The surface that this nanobody covered on its target, a DUF2358 domain-containing protein from Cyanobacteriota, was largely hydrophobic. Helices, strands and loops all contributed aromatic or aliphatic side chains, with a few basic residues among them. Both structures and effects on binding were computational, the latter judged from modelled interfaces rather than measured. Numbering is sequential along each chain, without an antibody scheme.

Target sequence: MDILEQIRLDYERFPYDQSYHLYAEDVYFKDPLNQFRGVDRYRRMISFISHWFKDVDLQLHGIDYSSPSQIDTRWTLSWIAPVPWQPRMRIPGRSELGLGDDGKVISHIDYWDCSRLSVLKQLFAWRA

Starting nanobody, the initial lead: QVQLVESGGGLVQAGGSLKVSCAASGRTSSIAIMAWFRQAPGKEREFVSGIVRDGLAVYADSVKGRFTISRDNTKNTVSLQMDSLKPEDTAVYYCAAFVSPGDFGWPYVTPVYWGQGTQVTVSS

Computed backbone of the complex, before any changes:
């Protein structure tokens, strides 16, 4: 199974049974709020999502190589936040997956197609 | 776990100002968001303001421009400066903390922790 098909399956089953073997042990991860190295830290982030987020849905809109060494994805992540008023969170975004010489993911960078303020407002969605 | 203690509530005349504060203790390094909610007699608890670690803040429309939230990460405190107070601001004000174990960013929050509340009364 090629890497694009493994990533498609990972999106379908997110946050469960992710293909961590595709990632370099010291992978660089960045999103608008987090920056770290290490596939172990990435696993812990996914494990946190699986434990606390309800009704998680990671919808893949597109996946392709943007270069021989980079895979780009476009997606929408939604979930119910674990707070008493249960807001439905929605973040449209994209990822840049950089590949190393051995074909493993050495960088994973997420971008949001919405502002940090808009996400914070969603968390405190006022029912007016 | 996280414990929250509010202070600074009291009685104030309409048009006046008051500052409420909240001190967090326990596993405070995991607190991603601190917020204020309020509950008036006979009403549901409502959001007032929230602030993330780097200072990004949101406000309910009813308090925007009159209230200012601030956060001191070294003291693990959040404060709400309330100016131009109105009788309808009368409520118990509750501090809330939203934690994210493992230092993940604030969309990765767990269930909220609440303080005991502090009474704010605005007389006309």
């Amino acid at each position: 199974m090629d890497i694009l098909e493994q990533i498609r399956l990972d999106y379908e089953r997110f946050p469960y049974d992710q293909s961590y073997h595709l990632y370099a042990e010291d992978v660089y991860f960045k999103d608008p709020l987090n920056q770290f190295r290490g596939v172990d830290r990435y696993r812990r982030m996914i494990s946190f999502i699986s434990h606390w987020f309800k009704d998680v849905d990671l919808q893949l809109h597109g996946i392709d190589y943007s270069s021989p060494s980079q895979i780009d994805t476009r997606w929408t992540l939604s979930w119910i936040a674990p707070v008493p008023w249960q807001p439905r969170m929605r973040i449209p975004g994209r990822s840049e997956l950089g590949l190393g010489d051995d074909g493993k993911v050495i960088s994973h960078i997420d971008y949001w197609d919405c502002s940090r303020l808009s996400v914070l407002k969603q968390l405190f969605a006022w029912r007016a | 776990q996280v414990q929250l203690v509010e202070s600074g509530g009291g009685l104030v005349q309409a048009g006046g100002s008051l500052k409420v504060s909240c001190a967090a203790s326990g596993r405070t390094s995991s607190i991603a968001i601190m917020a204020w909610f309020r509950q008036a007699p006979g009403k549901e608890r409502e959001f007032v303001s929230g602030i993330v670690r780097d200072g990004l803040a949101v406000y309910a429309d009813s308090v925007k421009g009159r209230f200012t939230i601030s956060r001191d990460n070294t003291k693990n405190t959040v404060s709400l400066q309330m100016d131009s107070l109105k009788p309808e601001d009368t409520a118990v004000y509750y501090c809330a903390a939203f934690v994210s174990p493992g230092d993940f960013g604030w969309p990765y929050v767990t269930p909220v922790y609440w303080g005991q509340g502090t009474q704010v009364t605005v007389s006309s």

## Step 1: V58A

V58A, in CDR2, was predicted to leave binding as it was. Valine had rested against target L120, K121 and F124, whereas alanine reached only L120, and the nanobody's R45 gained a backbone hydrogen bond to target W126. The extra reach of valine appeared dispensable, but the lead was unchanged.

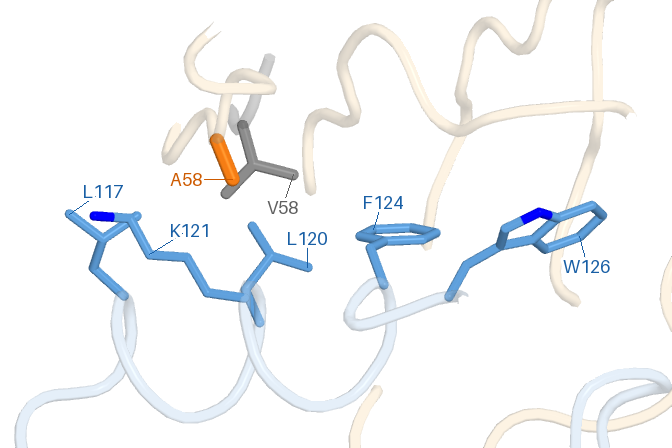
V58A near target L120, K121 and F124, with the old side chain in gray, the new in orange and target residues in blue. Only one of the repeated predictions is pictured each time, with dashes for its possible hydrogen bonds; some don't hold up in repeat predictions, and the text doesn't count them.

## Step 2: L56D

Given L56D, also in CDR2, the variant was expected to equal the current lead. Leucine's packing against target R116, L117 and L120 gave way to a salt bridge with R116, and the nanobody's F104 lost contact with target F48. The charge pair may have offset the lost packing. Leucine was retained.

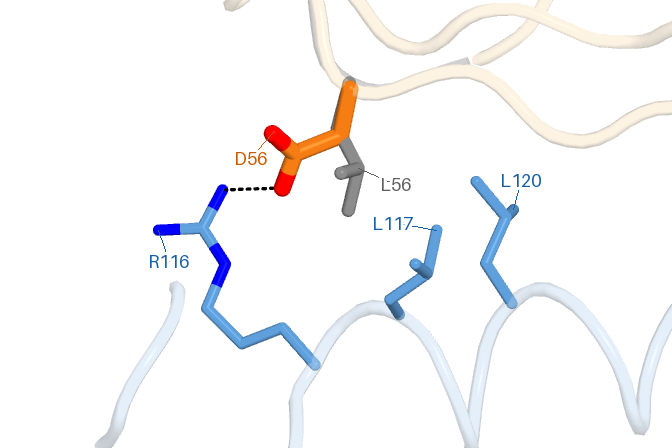
L56D beside target R116, L117 and L120.

## Step 3: D103W

When D103W was introduced into CDR3, the modelled complex was about as tight as before. Aspartate had only grazed target N34 and R41. Tryptophan spread over F36, R41, R44 and M45, while the neighbouring F104 of the nanobody lost R44. The added coverage brought no evident benefit and was not kept.

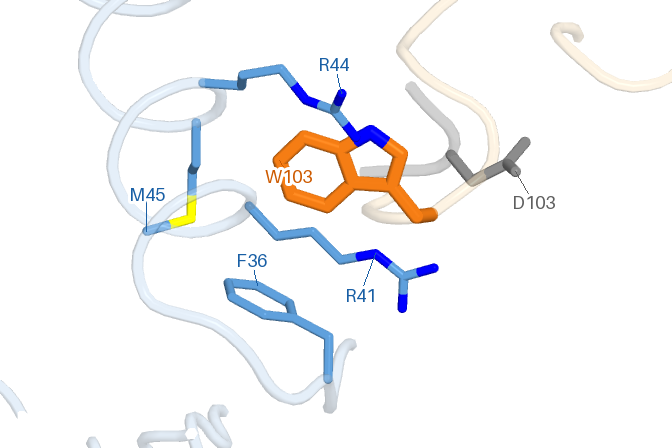
D103W with target F36, R41, R44 and M45.

## Step 4: L56Y

The L56Y variant's predicted affinity was lower than that of the current lead. Tyrosine touched target R116 but lost L117 and L120. Unlike aspartate, it presumably had no charge to compensate for that hydrophobic packing, and it was discarded.

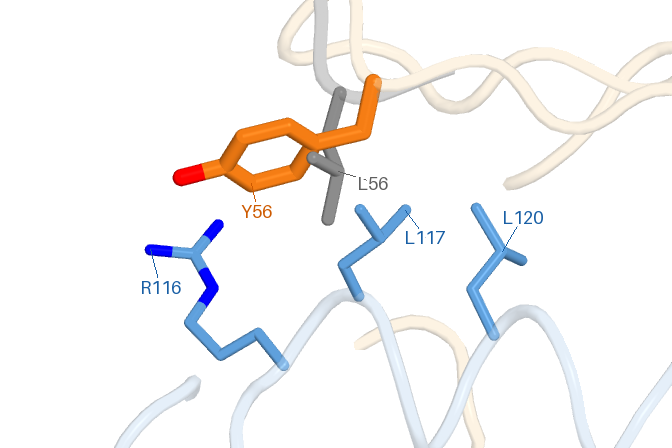
L56Y shown against target R116, L117 and L120.

## Step 5: I33M

I33M, in CDR1, weakened computed binding and was set aside. Methionine kept isoleucine's contact with target F124 and added L123, so lost contacts could not explain the result. A flexible chain may have been more costly to order than a branched one.

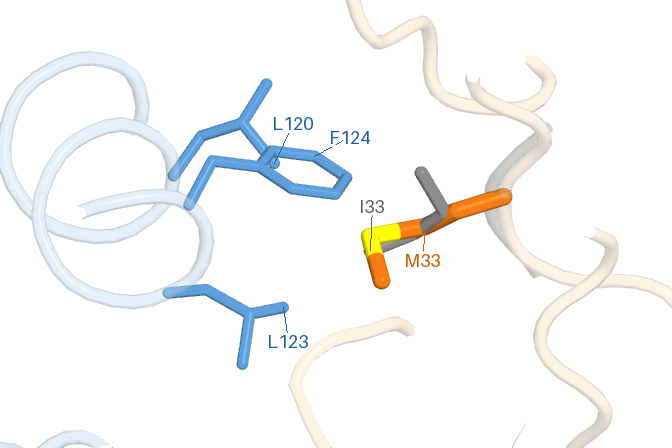
I33M near target L120, L123 and F124.

## Step 6: P101F

With P101F in CDR3, the variant was expected to match the current lead. The ring lay against target F48, as proline had, while the nanobody's V58 and F104 lost target F124 and F48, respectively. The larger residue found no new partner, and proline stayed.

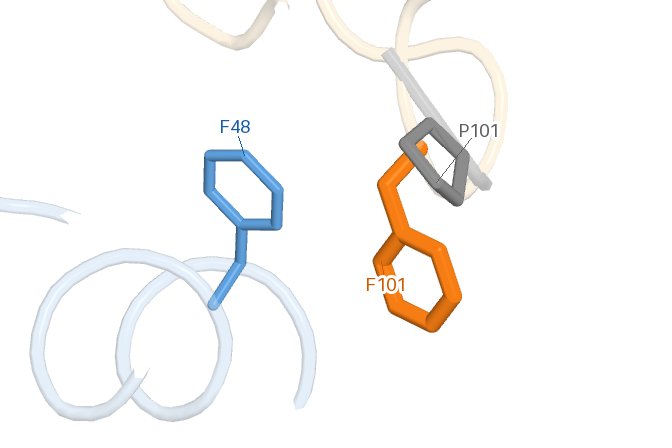
P101F next to target F48.

## Step 7: Y108V

Introducing Y108V into CDR3 made no appreciable difference to the modelled strength of the complex. Tyrosine had hydrogen-bonded to target D31 and nestled among M45, F48, I49 and F53, whereas valine made no persistent contact. The nanobody's P101 gained target W52, and its T110 lost F48. These contacts did not explain why so large a loss was tolerated. The lead kept tyrosine.

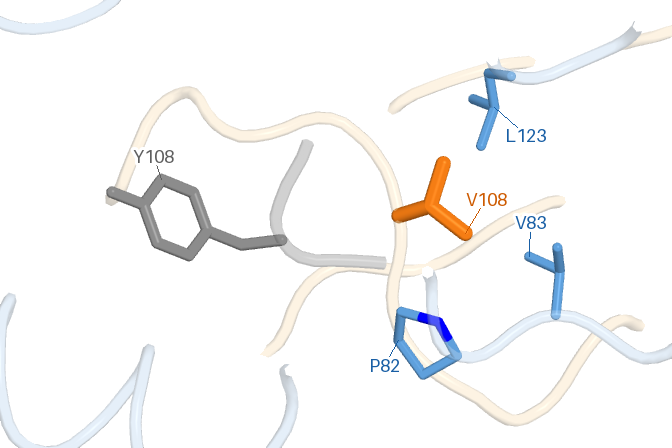
Y108V near target P82, V83 and L123, with the old binder superimposed on the new pose.

## Step 8: V58M

Predicted affinity fell below that of the current lead with V58M, which was dropped. Methionine touched the same target residues as valine, L120, K121 and F124, and the nanobody's K64 no longer lay near the like-charged target K121. Neither observation accounted for the decline, although the tolerance of alanine suggested that this position preferred a short side chain.

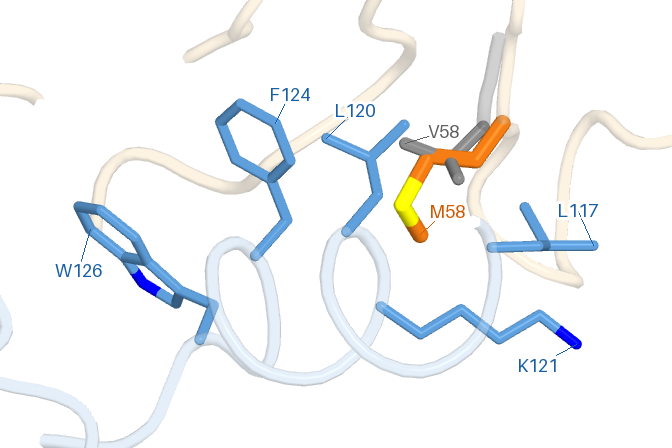
V58M among target L117, L120, K121 and F124.

## Step 9: L56Q

L56Q was predicted to weaken binding and was not kept. Of leucine's three target partners, glutamine retained only L117, and the nanobody's F104 again lost target F48. Like tyrosine, the neutral amide seemed to surrender packing without a salt bridge in return.

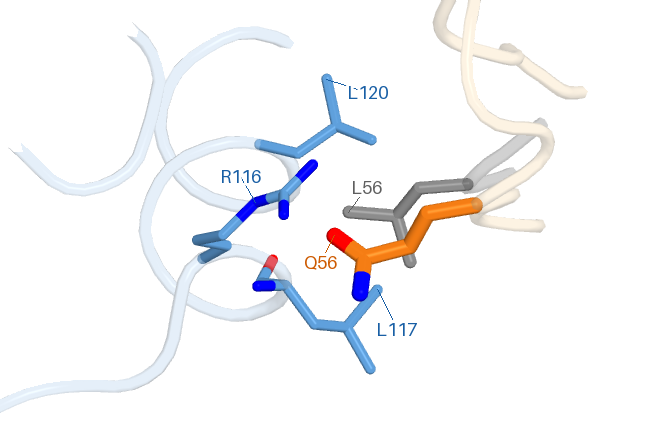
L56Q alongside target R116, L117 and L120.

## Step 10: V52T

Given V52T in CDR2, the variant was expected to surpass the current lead, and it took its place. Threonine, similar to valine in shape but bearing a hydroxyl, lay against target L120 just as valine had. The only other change was that the nanobody's F104 lost target F48, so the contacts left the gain unexplained.

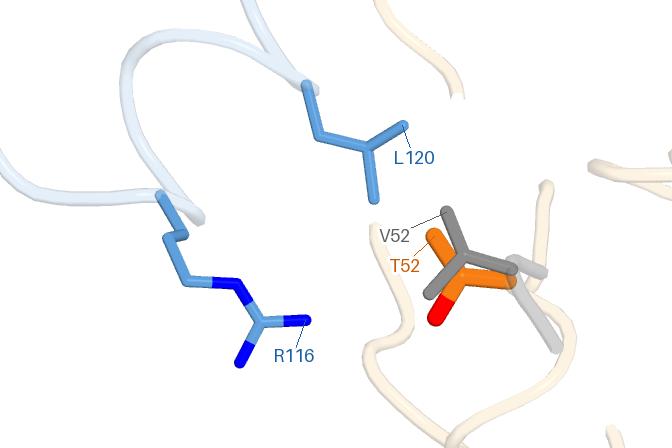
V52T near target R116 and L120.

## Step 11: L56Y

When L56Y was introduced into the T52-bearing lead, the modelled complex was weaker. This time tyrosine hydrogen-bonded to target R116 as well as packing against it, but L117 and L120 were again lost. A neutral hydrogen bond apparently could not replace them, and leucine remained.

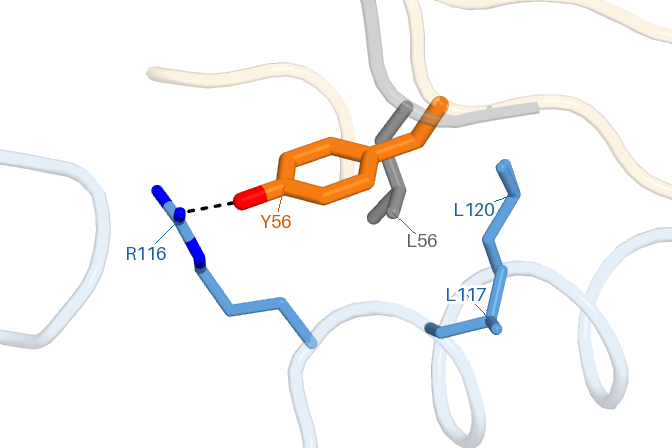
L56Y in the T52 background, with target R116, L117 and L120.

## Step 12: F98L

The computed affinity of the F98L variant was about the same as the current lead's. At this CDR3 position, leucine preserved contacts with target V83, W85 and F124 and added L123, while the nanobody's V112 gained target W85. An aromatic ring thus seemed unnecessary, though the mutation was not adopted at this step.

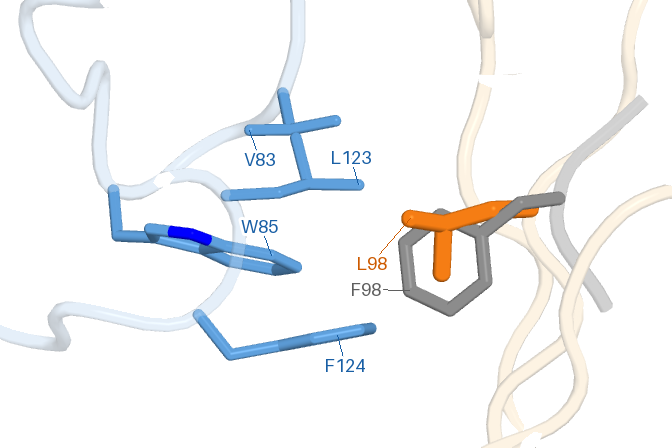
F98L among target V83, W85, L123 and F124.

## Step 13: G102Q

G102Q, in CDR3, left predicted binding essentially unchanged. Glycine had scarcely met target R41. Glutamine formed a backbone hydrogen bond with it, but the nanobody's D103 lost the salt bridge it made to R41 in the current lead. One polar interaction may simply have replaced another, and glycine was retained.

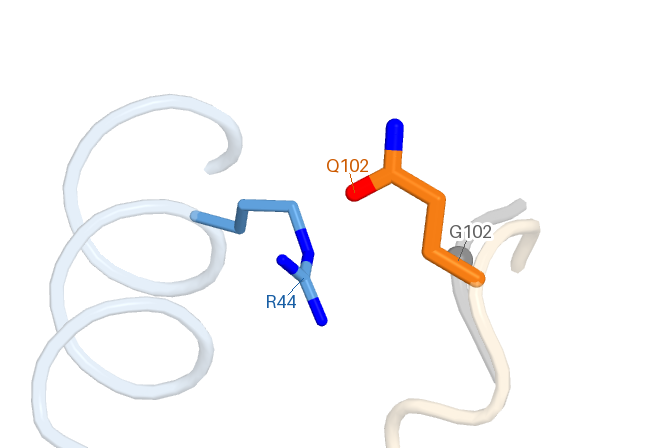
G102Q with target R44.

## Step 14: V58A+F98L+V99T+P111E

Given V58A+F98L+V99T+P111E, the variant was expected to outperform the current lead, and all four mutations were carried forward. A58 kept only target L120, and L98 kept W85 and F124 but lost V83. In CDR3, neither valine nor threonine at 99 made a lasting contact. P111 had by then no stable partner either, and glutamate merely brushed target V83.

Elsewhere in that loop, P101 gained target W52, and F104 regained target F48 and took over from G105 the backbone hydrogen bond to target N34. The loop may have settled differently, but no single mutation could be credited: V58A and F98L had each appeared neutral alone, and the other two were not tested separately.

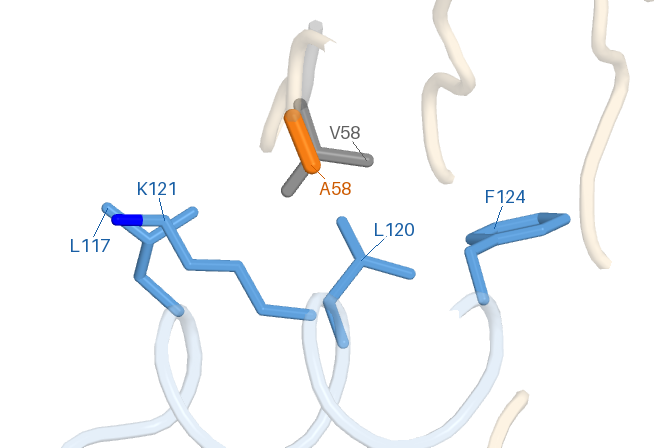
V58A, one of the four mutations, beside target L117, L120, K121 and F124.

## Step 15: P107L

When P107L was introduced into CDR3, the complex was predicted to be tighter, and the variant became the lead. In the preceding lead, proline touched only target L33. Leucine kept L33, recovered the W79 and W112 contacts that proline had made in the starting design, and added V119. The nanobody's F104 also gained packing against target R41. The longer side chain probably filled this hydrophobic pocket more completely.

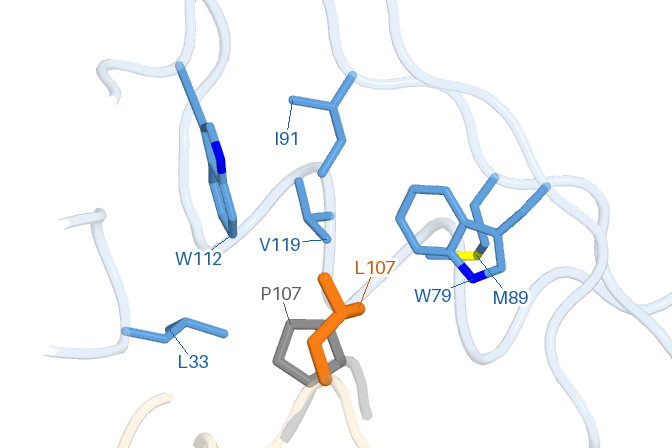
P107L among target L33, W79, W112 and V119.

## The resulting design

The best design carried V52T+V58A+F98L+V99T+P107L+P111E. Its predicted binding was far better than that of the starting nanobody, and its interface was modelled with confidence.

Final sequence: QVQLVESGGGLVQAGGSLKVSCAASGRTSSIAIMAWFRQAPGKEREFVSGITRDGLAAYADSVKGRFTISRDNTKNTVSLQMDSLKPEDTAVYYCAALTSPGDFGWLYVTEVYWGQGTQVTVSS

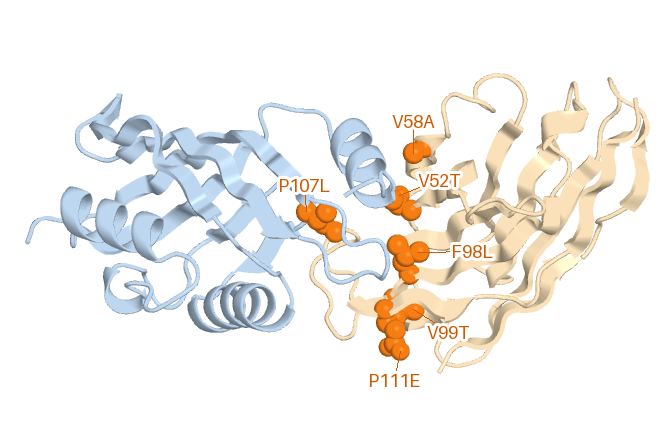
The whole final complex, with the target in pale blue, the nanobody in pale orange and side chains that differ from the start as orange spheres.

## What the predictions favored

The predictions favored broad hydrophobic coverage, much of it from CDR3. Leucine at nanobody position 107 suited the pocket formed by target L33, W79, W112 and V119. Nearby, the nanobody's W106 lay against target L33, R116, V119 and L120, and its F104 against R41, R44, M45 and F48, although neither aromatic was tested by mutation. Y108 also made extensive contacts, yet appeared replaceable by valine.

Target F124 was surrounded by the nanobody's I33, A35, F37, F47 and L98, with either leucine or phenylalanine acceptable at 98. Around target L120, the models favored compact CDR2 residues: threonine at 52 and alanine or valine at 58. Position 56 seemed to need either leucine's packing or aspartate's charge pairing with target R116. The nanobody's D54 and D103 supplied salt bridges to target R116 and R41, respectively. T99 and E111 were supported only as part of a combination.

The substitutions to avoid, on these predictions, were methionine at nanobody positions 33 and 58 and tyrosine or glutamine at 56. Large aromatics at 101 and 103 offered no computed advantage, so added bulk or extra contacts alone were a poor guide to a better design.